Side-chain variants of an antibody against a plant PH domain-containing protein

The target was a PH domain-containing protein from green plants (Viridiplantae): MESFTSYFMGKTKEPEGKIEFWNNPERSGWLMKQGEFIKTWRRRWFVLKQGRIFWFKEQQLTPYSKPRGVIPVGGCLTVKGAEDVLNKQFAFELSTNRDTMYFIADTDKEKEDWINAIGRSIVRHSRSVTDDEVLDYDSKRAS

The starting antibody Fv, with heavy (HC) and light (LC) chains each numbered sequentially, was: VH: QITLKESGPTLVKPTQTLTLTCTFSGFSLATDEYIISWIRQPPGKALEWLALISSSDDKRNNPSLKSRLTVTKDTSKNQVVLTMTNMDPVDTATYYCARGGEENLLYYWGQGTLVTVSS VL: DIQMTQSPSSLSTSVGDRVTITCRASQGIYSFFAWYQQKPGKAPKLLIYEASYLQSGVASRFSGSGSGTDFTFTISSLQPEDVATYFCQQTLETPRTFGQGTKLEIK

Backbone model:
């Protein structure tokens, strides 16, 4: 009886939007993010998990928390420092073939740790067996 | 109270350029944060998003319209202008301007203006 | 582009009935999703944002649910003033895209 209750577990597909961002993230923390259309800076709680970067208005997350944005890292081309580009300390960028997003960390260590964590995630989720359709909601295609 | 009002011609001949103006009240294009979108609705059909312009002057056009669209703003007049080139009868629609924010929601809509494209 | 497919395209039912409208996204959009009401001759009005939150001033008989690709809009007890066309919209990316609409009528 209990083994057949794993019917959910054996048949559970992971619908998009069901990543458990509230549980055991690869990394989380506050960053300033430049708005996508309104280019002002907003402080957001960021979560890296399972090849996605999520951001929220608040730090306390539940399964019902709704992200302010989501980016699949598999479609990202580069993550690197952007202090010279923005003339701001601890700035870094995340680029796709369509857009570049800008962030400011609180410290140089946090900047480098985020760059490294995102960089590892890009490598892990930019696999040879997946194509541009994995990235279809954020960009037209990976280069 | 925030209001938006579309103005411009109601009849346009094929191949002509349409120019529509959205005039705002209750907020300032010079000082506030916003995203202004243009949306059209052919009679009895679905809404189609056309373009946006933000308070940071970021501009995006619907790629299906192949650069026929230009959106500009005049903050001194509190206006946003849509220009659409090479009009065709299939472009007959009610045209709306709408205000939203970074969350891509459309909170405030103008009343719309019907633009008919015919000979 | 993300396509939004609504069902049904039209619906006729009685005052007091429960109304259910569905919308499917062509790809996962998490909760980046909204419902609009459009009365004849009027501009659309935002009812529900982030899939399930009621916009200020919207009656509590309206509700929304879903995430990922499948979304549901419900009117718990239909009122005469609810005669309208209802549209879904994805709010994840540009171009912003809408469902084709569901025309709701009273028998």
């Amino acid at each position: 009886m209990e083994s057949f209750t794993s019917y959910f577990m054996g048949k559970t597909k992971e619908p998009e939007g069901k990543i458990e961002f509230w549980n055991n993230p690869e990394r989380s923390g506050w960053l300033m993010k430049q708005g996508e259309f309104i280019k002002t800076w907003r402080r957001r709680w960021f979560v890296l998990k399972q090849g996605r970067i999520f951001w929220f208005k608040e730090q306390q997350l539940t399964p019902y928390s709704k992200p302010r944005g989501v980016i699949p890292v598999g479609g990202c081309l580069t993550v690197k420092g952007a202090e010279d580009v923005l003339n701001k300390q601890f700035a870094f960028e995340l680029s796709t073939n369509r857009d570049t997003m800008y962030f400011i960390a609180d410290t140089d260590k946090e900047k480098e740790d985020w760059i490294n964590a995102i960089g590892r995630s890009i490598v892990r989720h930019s696999r040879s067996v997946t194509d541009d359709e994995v990235l279809d909601y954020d960009s037209k295609r990976a280069s | 109270q925030i209001t938006l009002k579309e103005s411009g011609p109601t009849l346009v001949k094929p191949t002509q350029t349409l120019t529509l103006t959205c005039t705002f009240s209750g907020f300032s294009l010079a000082t506030d944060e916003y995203i202004i979108s243009w949306i059209r609705q052919p009679p009895g059909k679905a809404l189609e998003w056309l373009a946006l312009i933000s308070s940071s002057d970021d501009k995006r056009n619907n790629p299906s319209l192949k650069s026929r669209l230009t959106v500009t703003k005049d903050t001194s007049k509190n206006q946003v202008v849509l220009t659409m080139t090479n009009m065709d009868p299939v472009d007959t629609a009610t045209y709306y301007c709408a205000r939203g924010g970074e969350e891509n929601l459309l909170y405030y809509w103008g009343q719309g203006t019907l633009v008919t494209v015919s000979s | 582009d993300i396509q939004m497919t609504q069902s049904p395209s039209s619906l006729s039912t009685s005052v007091g009935d429960r109304v259910t409208i569905t919308c499917r996204a062509s790809q996962g959009i998490y909760s980046f999703f909204a419902w609009y009401q459009q009365k004849p001759g009027k501009a659309p009005k935002l009812l529900i944002y982030e899939a399930s939150y009621l916009q200020s001033g919207v009656a509590s008989r309206f509700s929304g649910s879903g995430s990922g690709t499948d979304f549901t809009f419900t009117i718990s007890s239909l009122q005469p003033e609810d005669v309208a066309t209802y549209f879904c919209q994805q709010t994840l990316e540009t171009p912003r895209t809408f469902g084709q609409g569901t025309k709701l009528e009273i028998k």

All structures and binding effects were computed rather than measured.

The first mutant combined HC E102L in CDR-H3 with LC G28K in CDR-L1, and its predicted hold on the target was far weaker. HC Glu102 had hydrogen-bonded to the backbone of target loop residues Glu36, Phe37 and Ile38, whereas LC Gly28 had only grazed target Glu16. The mutant could not be placed reliably on the target. A leucine side chain cannot form hydrogen bonds, which suggested a cause, although the lysine may have contributed.

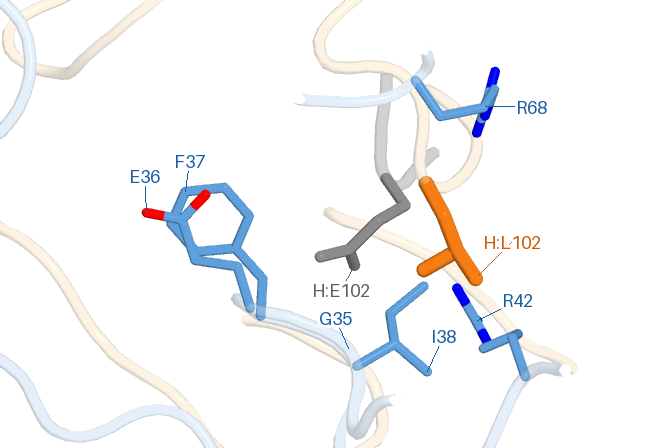
HC E102L is overlaid on the parent pose near target Gly35 to Ile38, with the old side chain gray, the new one orange and target residues blue. Throughout, dashed lines are the polar contacts of just the one model drawn; the text goes by what most predictions agree on, which may be fewer bonds.

Once HC S54V and HC S56Y were introduced into CDR-H2, the antibody was predicted to bind much more loosely. HC Ser54 had hydrogen-bonded to the backbone of target Phe37, and HC Ser56 to that of target Lys39. No dependable model of the new complex emerged. Small polar residues can approach a backbone closely, and one or both replacements were probably too bulky.

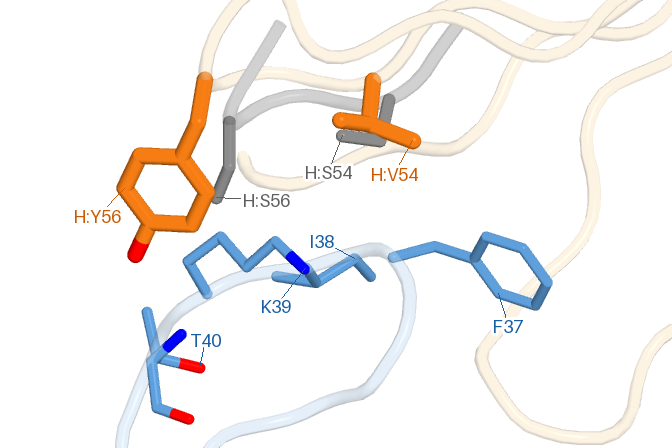
HC S54V and HC S56Y are overlaid on the parent pose beside target Phe37 to Thr40.

With HC S54T alone, predicted engagement of the target waned sharply, and the binding geometry was again uncertain. Threonine retains a hydroxyl but, like valine, branches at the beta carbon. The likely inference was that the space beside target Phe37 required serine's small size, and a hydroxyl alone was insufficient.

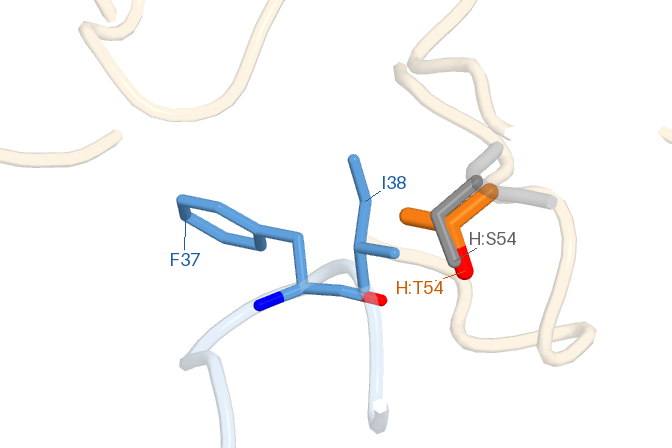
HC S54T is overlaid on the parent pose beside target Phe37 and Ile38.

The next mutant paired HC N104F in CDR-H3 with LC Q27N in CDR-L1. Put simply, the modelled antibody stuck less tightly. HC Phe104 rested against target Phe37, which the asparagine had scarcely reached, and LC Asn27 brushed target Ser6 where the glutamine had lacked a steady partner. However, the antibody shifted, and LC Glu50 lost its backbone hydrogen bond with target Lys66. The added packing apparently did not repay the disturbance.

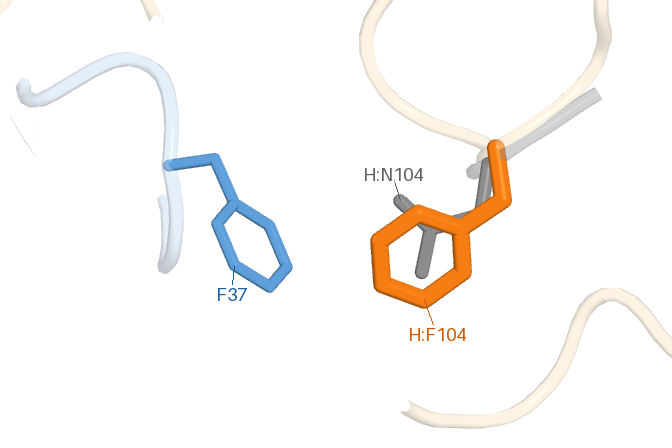
HC N104F is shown with target Phe37.

The outcome of LC F32Y in CDR-L1 was a predicted loss of binding. LC Phe32 had lain against target Pro67, Arg68, Gly69 and Val70. The mutant adopted a different pose, with the tyrosine contacting target Tyr137 and hydrogen-bonding to the backbone of target Asp136 and Ser139. The original site may have had no room or partner for the added hydroxyl.

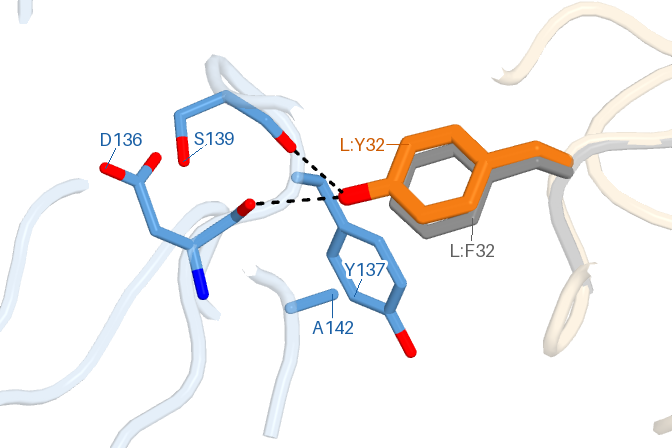
LC F32Y is shown near target Asp136, Tyr137 and Ser139, with the parent overlaid on the mutant pose.

In the mutant carrying HC S56E and HC E103D, the computed hold on the target was much weaker, and no reliable pose was obtained. In CDR-H3, HC Glu103 had formed a salt bridge with target Arg68, which the shorter aspartate might not reach. Glutamate at HC position 56, like tyrosine before it, might also have crowded the backbone of target Lys39. The two effects could not be separated.

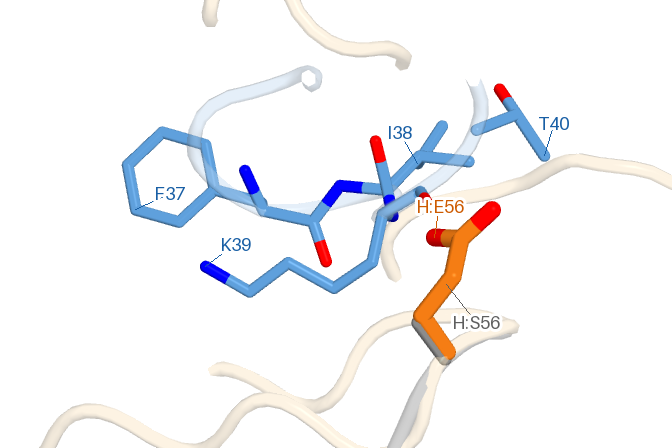
HC S56E is overlaid on the parent pose beside target Phe37 to Thr40.

Once HC R60F in CDR-H2 and LC E93D in CDR-L3 were made, the antibody was expected to bind far more loosely. HC Arg60 had formed a salt bridge with target Glu36 and leaned on target Phe37, despite the nearby positive charge of target Lys39. LC Glu93 had made no consistent contact. The mutant's contacts could not be assigned, but loss of the arginine's charge seemed the likelier cause.

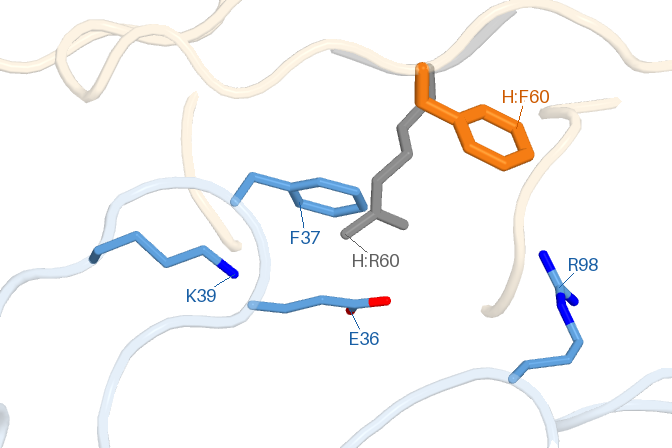
HC R60F is overlaid on the parent pose among target Glu36, Phe37, Lys39 and Arg98.

With LC S52D in CDR-L2, predicted engagement of the target intensified. The serine had only skimmed target Lys66, whereas the aspartate formed a salt bridge with it as the pose shifted. A complementary charge had plausibly turned a marginal contact into a useful one. This mutant replaced the starting antibody as the parent sequence.

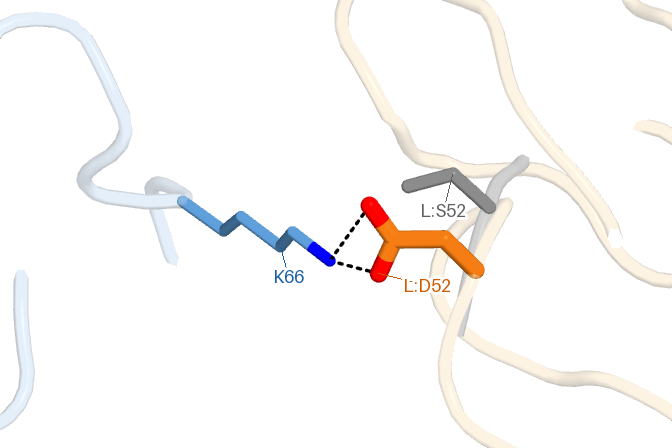
LC S52D is shown with target Lys66.

In simple terms, HC L52W in CDR-H2 made the modelled antibody stick far less tightly. Both leucine and tryptophan contacted target Phe37, but the antibody moved, so that HC Ser54 lost its packing against that ring and HC Glu102 lost its packing against target Ile38. The large indole probably displaced its neighbours, and the parent sequence kept leucine.

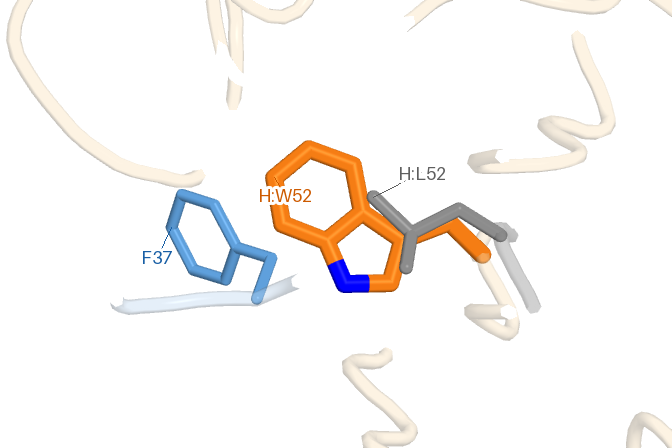
HC L52W is shown with target Phe37.

The outcome of HC D58R in CDR-H2 together with LC T94L in CDR-L3 was a predicted gain in binding. HC Asp58 had formed a salt bridge with target Lys39. Arginine gave this up, but still lay against target Phe37 and Lys39 and added a hydrogen bond to the backbone of target Glu36. LC Leu94 contacted target Phe37, as threonine had, while the pose shifted and LC Tyr30 lost its packing against target Glu16. Either the reach of arginine or the greater hydrophobicity of leucine could have helped. Both entered the parent sequence.

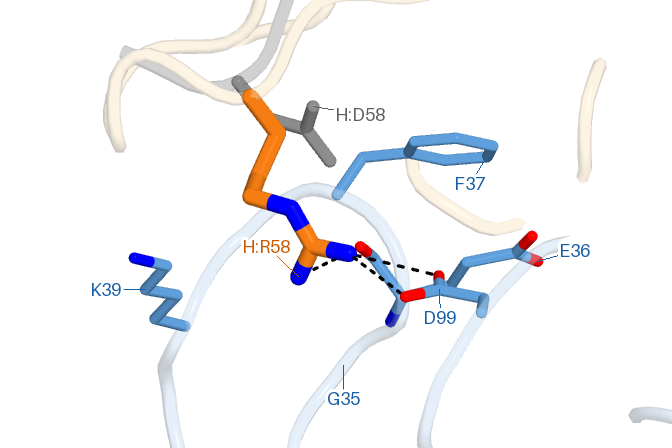
HC D58R is shown among target Glu36, Phe37, Lys39 and Asp99.

In the mutant with LC Y53S in CDR-L2 and LC L94W, the predicted hold on the target was stronger. LC Tyr53 had rested against target Lys66, and serine hydrogen-bonded to it instead. LC Trp94 kept the contact with target Phe37 and offered a broader, aromatic surface. Elsewhere, HC Ser56 moved its hydrogen bond from the backbone of target Lys39 to that of Phe37, and HC Glu102 lost packing against target Gly35 and Ile38. Neither mutation could be credited alone, and both were carried forward.

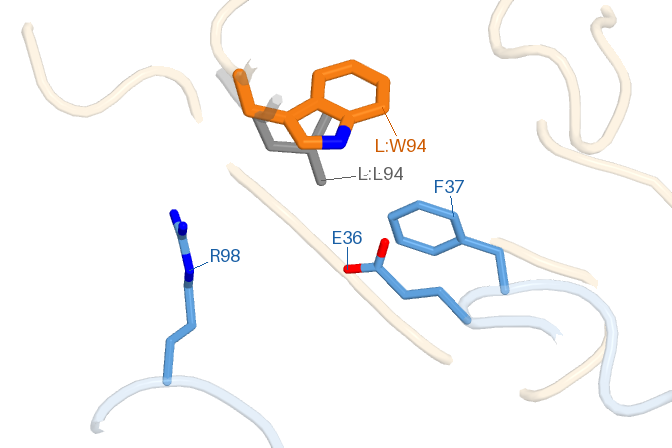
LC L94W is shown with target Glu36, Phe37 and Arg98.

Once HC I35M was introduced into CDR-H1, the antibody was predicted to bind about as before. Isoleucine had contacted target Phe37, and methionine reached target Ile38 as well. The cost of ordering a more flexible side chain may have offset the extra contact. The parent sequence was retained.

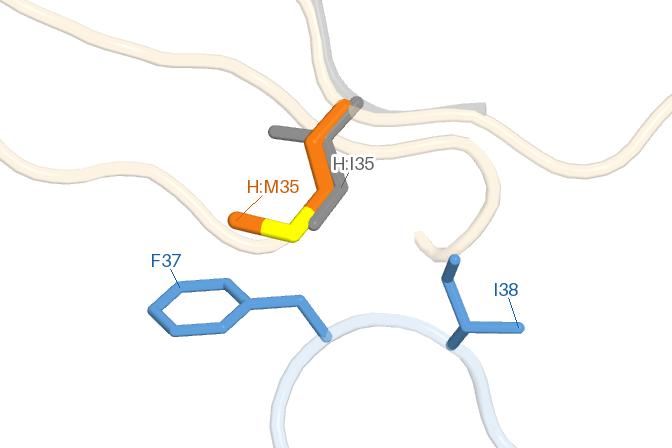
HC I35M is shown with target Phe37 and Ile38.

With HC Y34F in CDR-H1 and HC N104V, computed engagement persisted essentially unchanged. Either ring at HC position 34 only grazed target Ile38, and valine lost the asparagine's faint contact with target Phe37, consistent with both positions being peripheral. HC Glu103 gained a salt bridge with target Lys57, without evident benefit. Neither mutation was kept.

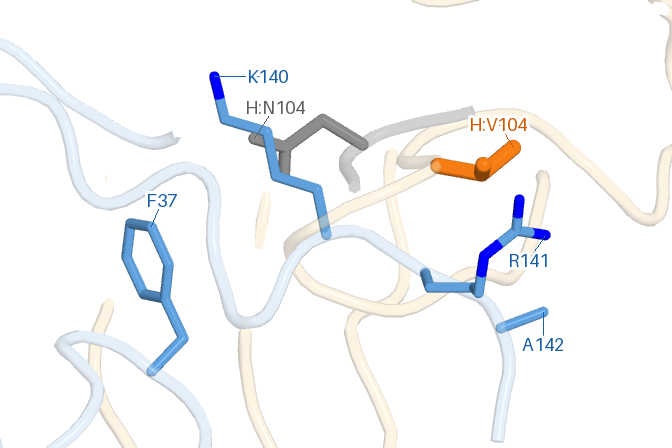
HC N104V is shown with target Phe37, Lys140, Arg141 and Ala142.

The outcome of HC I35T with LC S53I was no real change in predicted binding. HC Thr35 preserved the contact with target Phe37, but LC Ile53 lost the serine's hydrogen bond and hardly reached target Lys66. HC Glu102 regained packing against target Gly35, while HC Glu103 lost its salt bridge with target Arg68. The contacts did not explain why these losses cost so little. The parent sequence again stood.

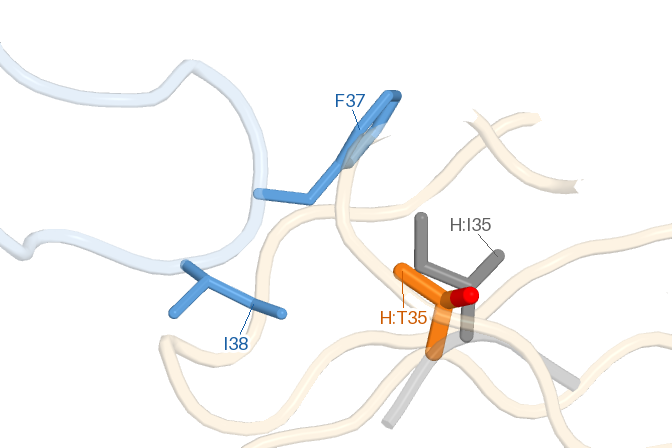
HC I35T is shown with target Phe37 and Ile38.

The best design overall carried HC D58R, LC S52D, LC Y53S and LC T94W, the last by way of leucine. It was predicted to bind far better than the starting antibody, and its interface was modelled with confidence. Its sequence was: VH: QITLKESGPTLVKPTQTLTLTCTFSGFSLATDEYIISWIRQPPGKALEWLALISSSDRKRNNPSLKSRLTVTKDTSKNQVVLTMTNMDPVDTATYYCARGGEENLLYYWGQGTLVTVSS VL: DIQMTQSPSSLSTSVGDRVTITCRASQGIYSFFAWYQQKPGKAPKLLIYEADSLQSGVASRFSGSGSGTDFTFTISSLQPEDVATYFCQQTLEWPRTFGQGTKLEIK

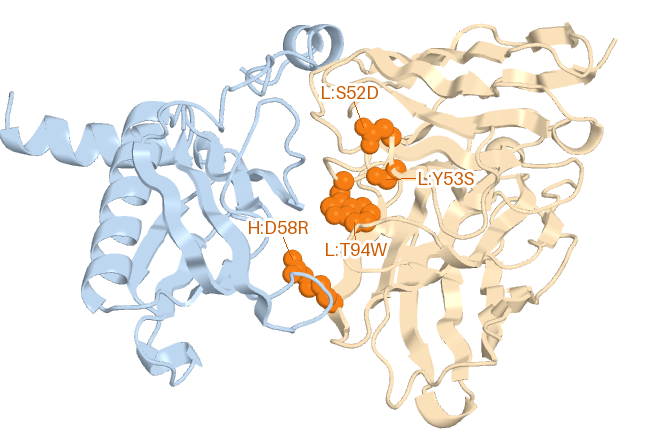
The whole complex is shown with the target pale blue, the antibody pale orange and the side chains that differ from the start as orange spheres.

Taken together, the predictions favored a close fit around target Phe37, with leucine at HC position 52 and small serines at HC positions 54 and 56 to hydrogen-bond to the loop backbone. Tryptophan was accommodated at LC position 94, and HC position 35 tolerated isoleucine, methionine or, in a double mutant, threonine. A second patch, target Pro67 to Val70, was covered by the aromatic rings of LC Tyr30 and LC Phe32.

Around these patches, the predictions favored complementary charges. In the final model, HC Arg58 and HC Arg60 paired with target Glu36 and Asp99. HC Glu102, initially modelled against the loop backbone, paired with target Arg42, Arg44 and Arg68, the last of which also engaged HC Glu103 and LC Glu50. Target Lys66 was met by LC Ser53 and by LC Asp52, the only mutation whose predicted benefit was isolated. The predictions disfavored branching at HC position 54, tryptophan at HC position 52 and a ring hydroxyl at LC position 32. On the weaker evidence of double mutants, they also disfavored larger residues at HC positions 56 and 104, a shorter acid at HC position 103, and hydrophobic replacements for HC Arg60 or HC Glu102.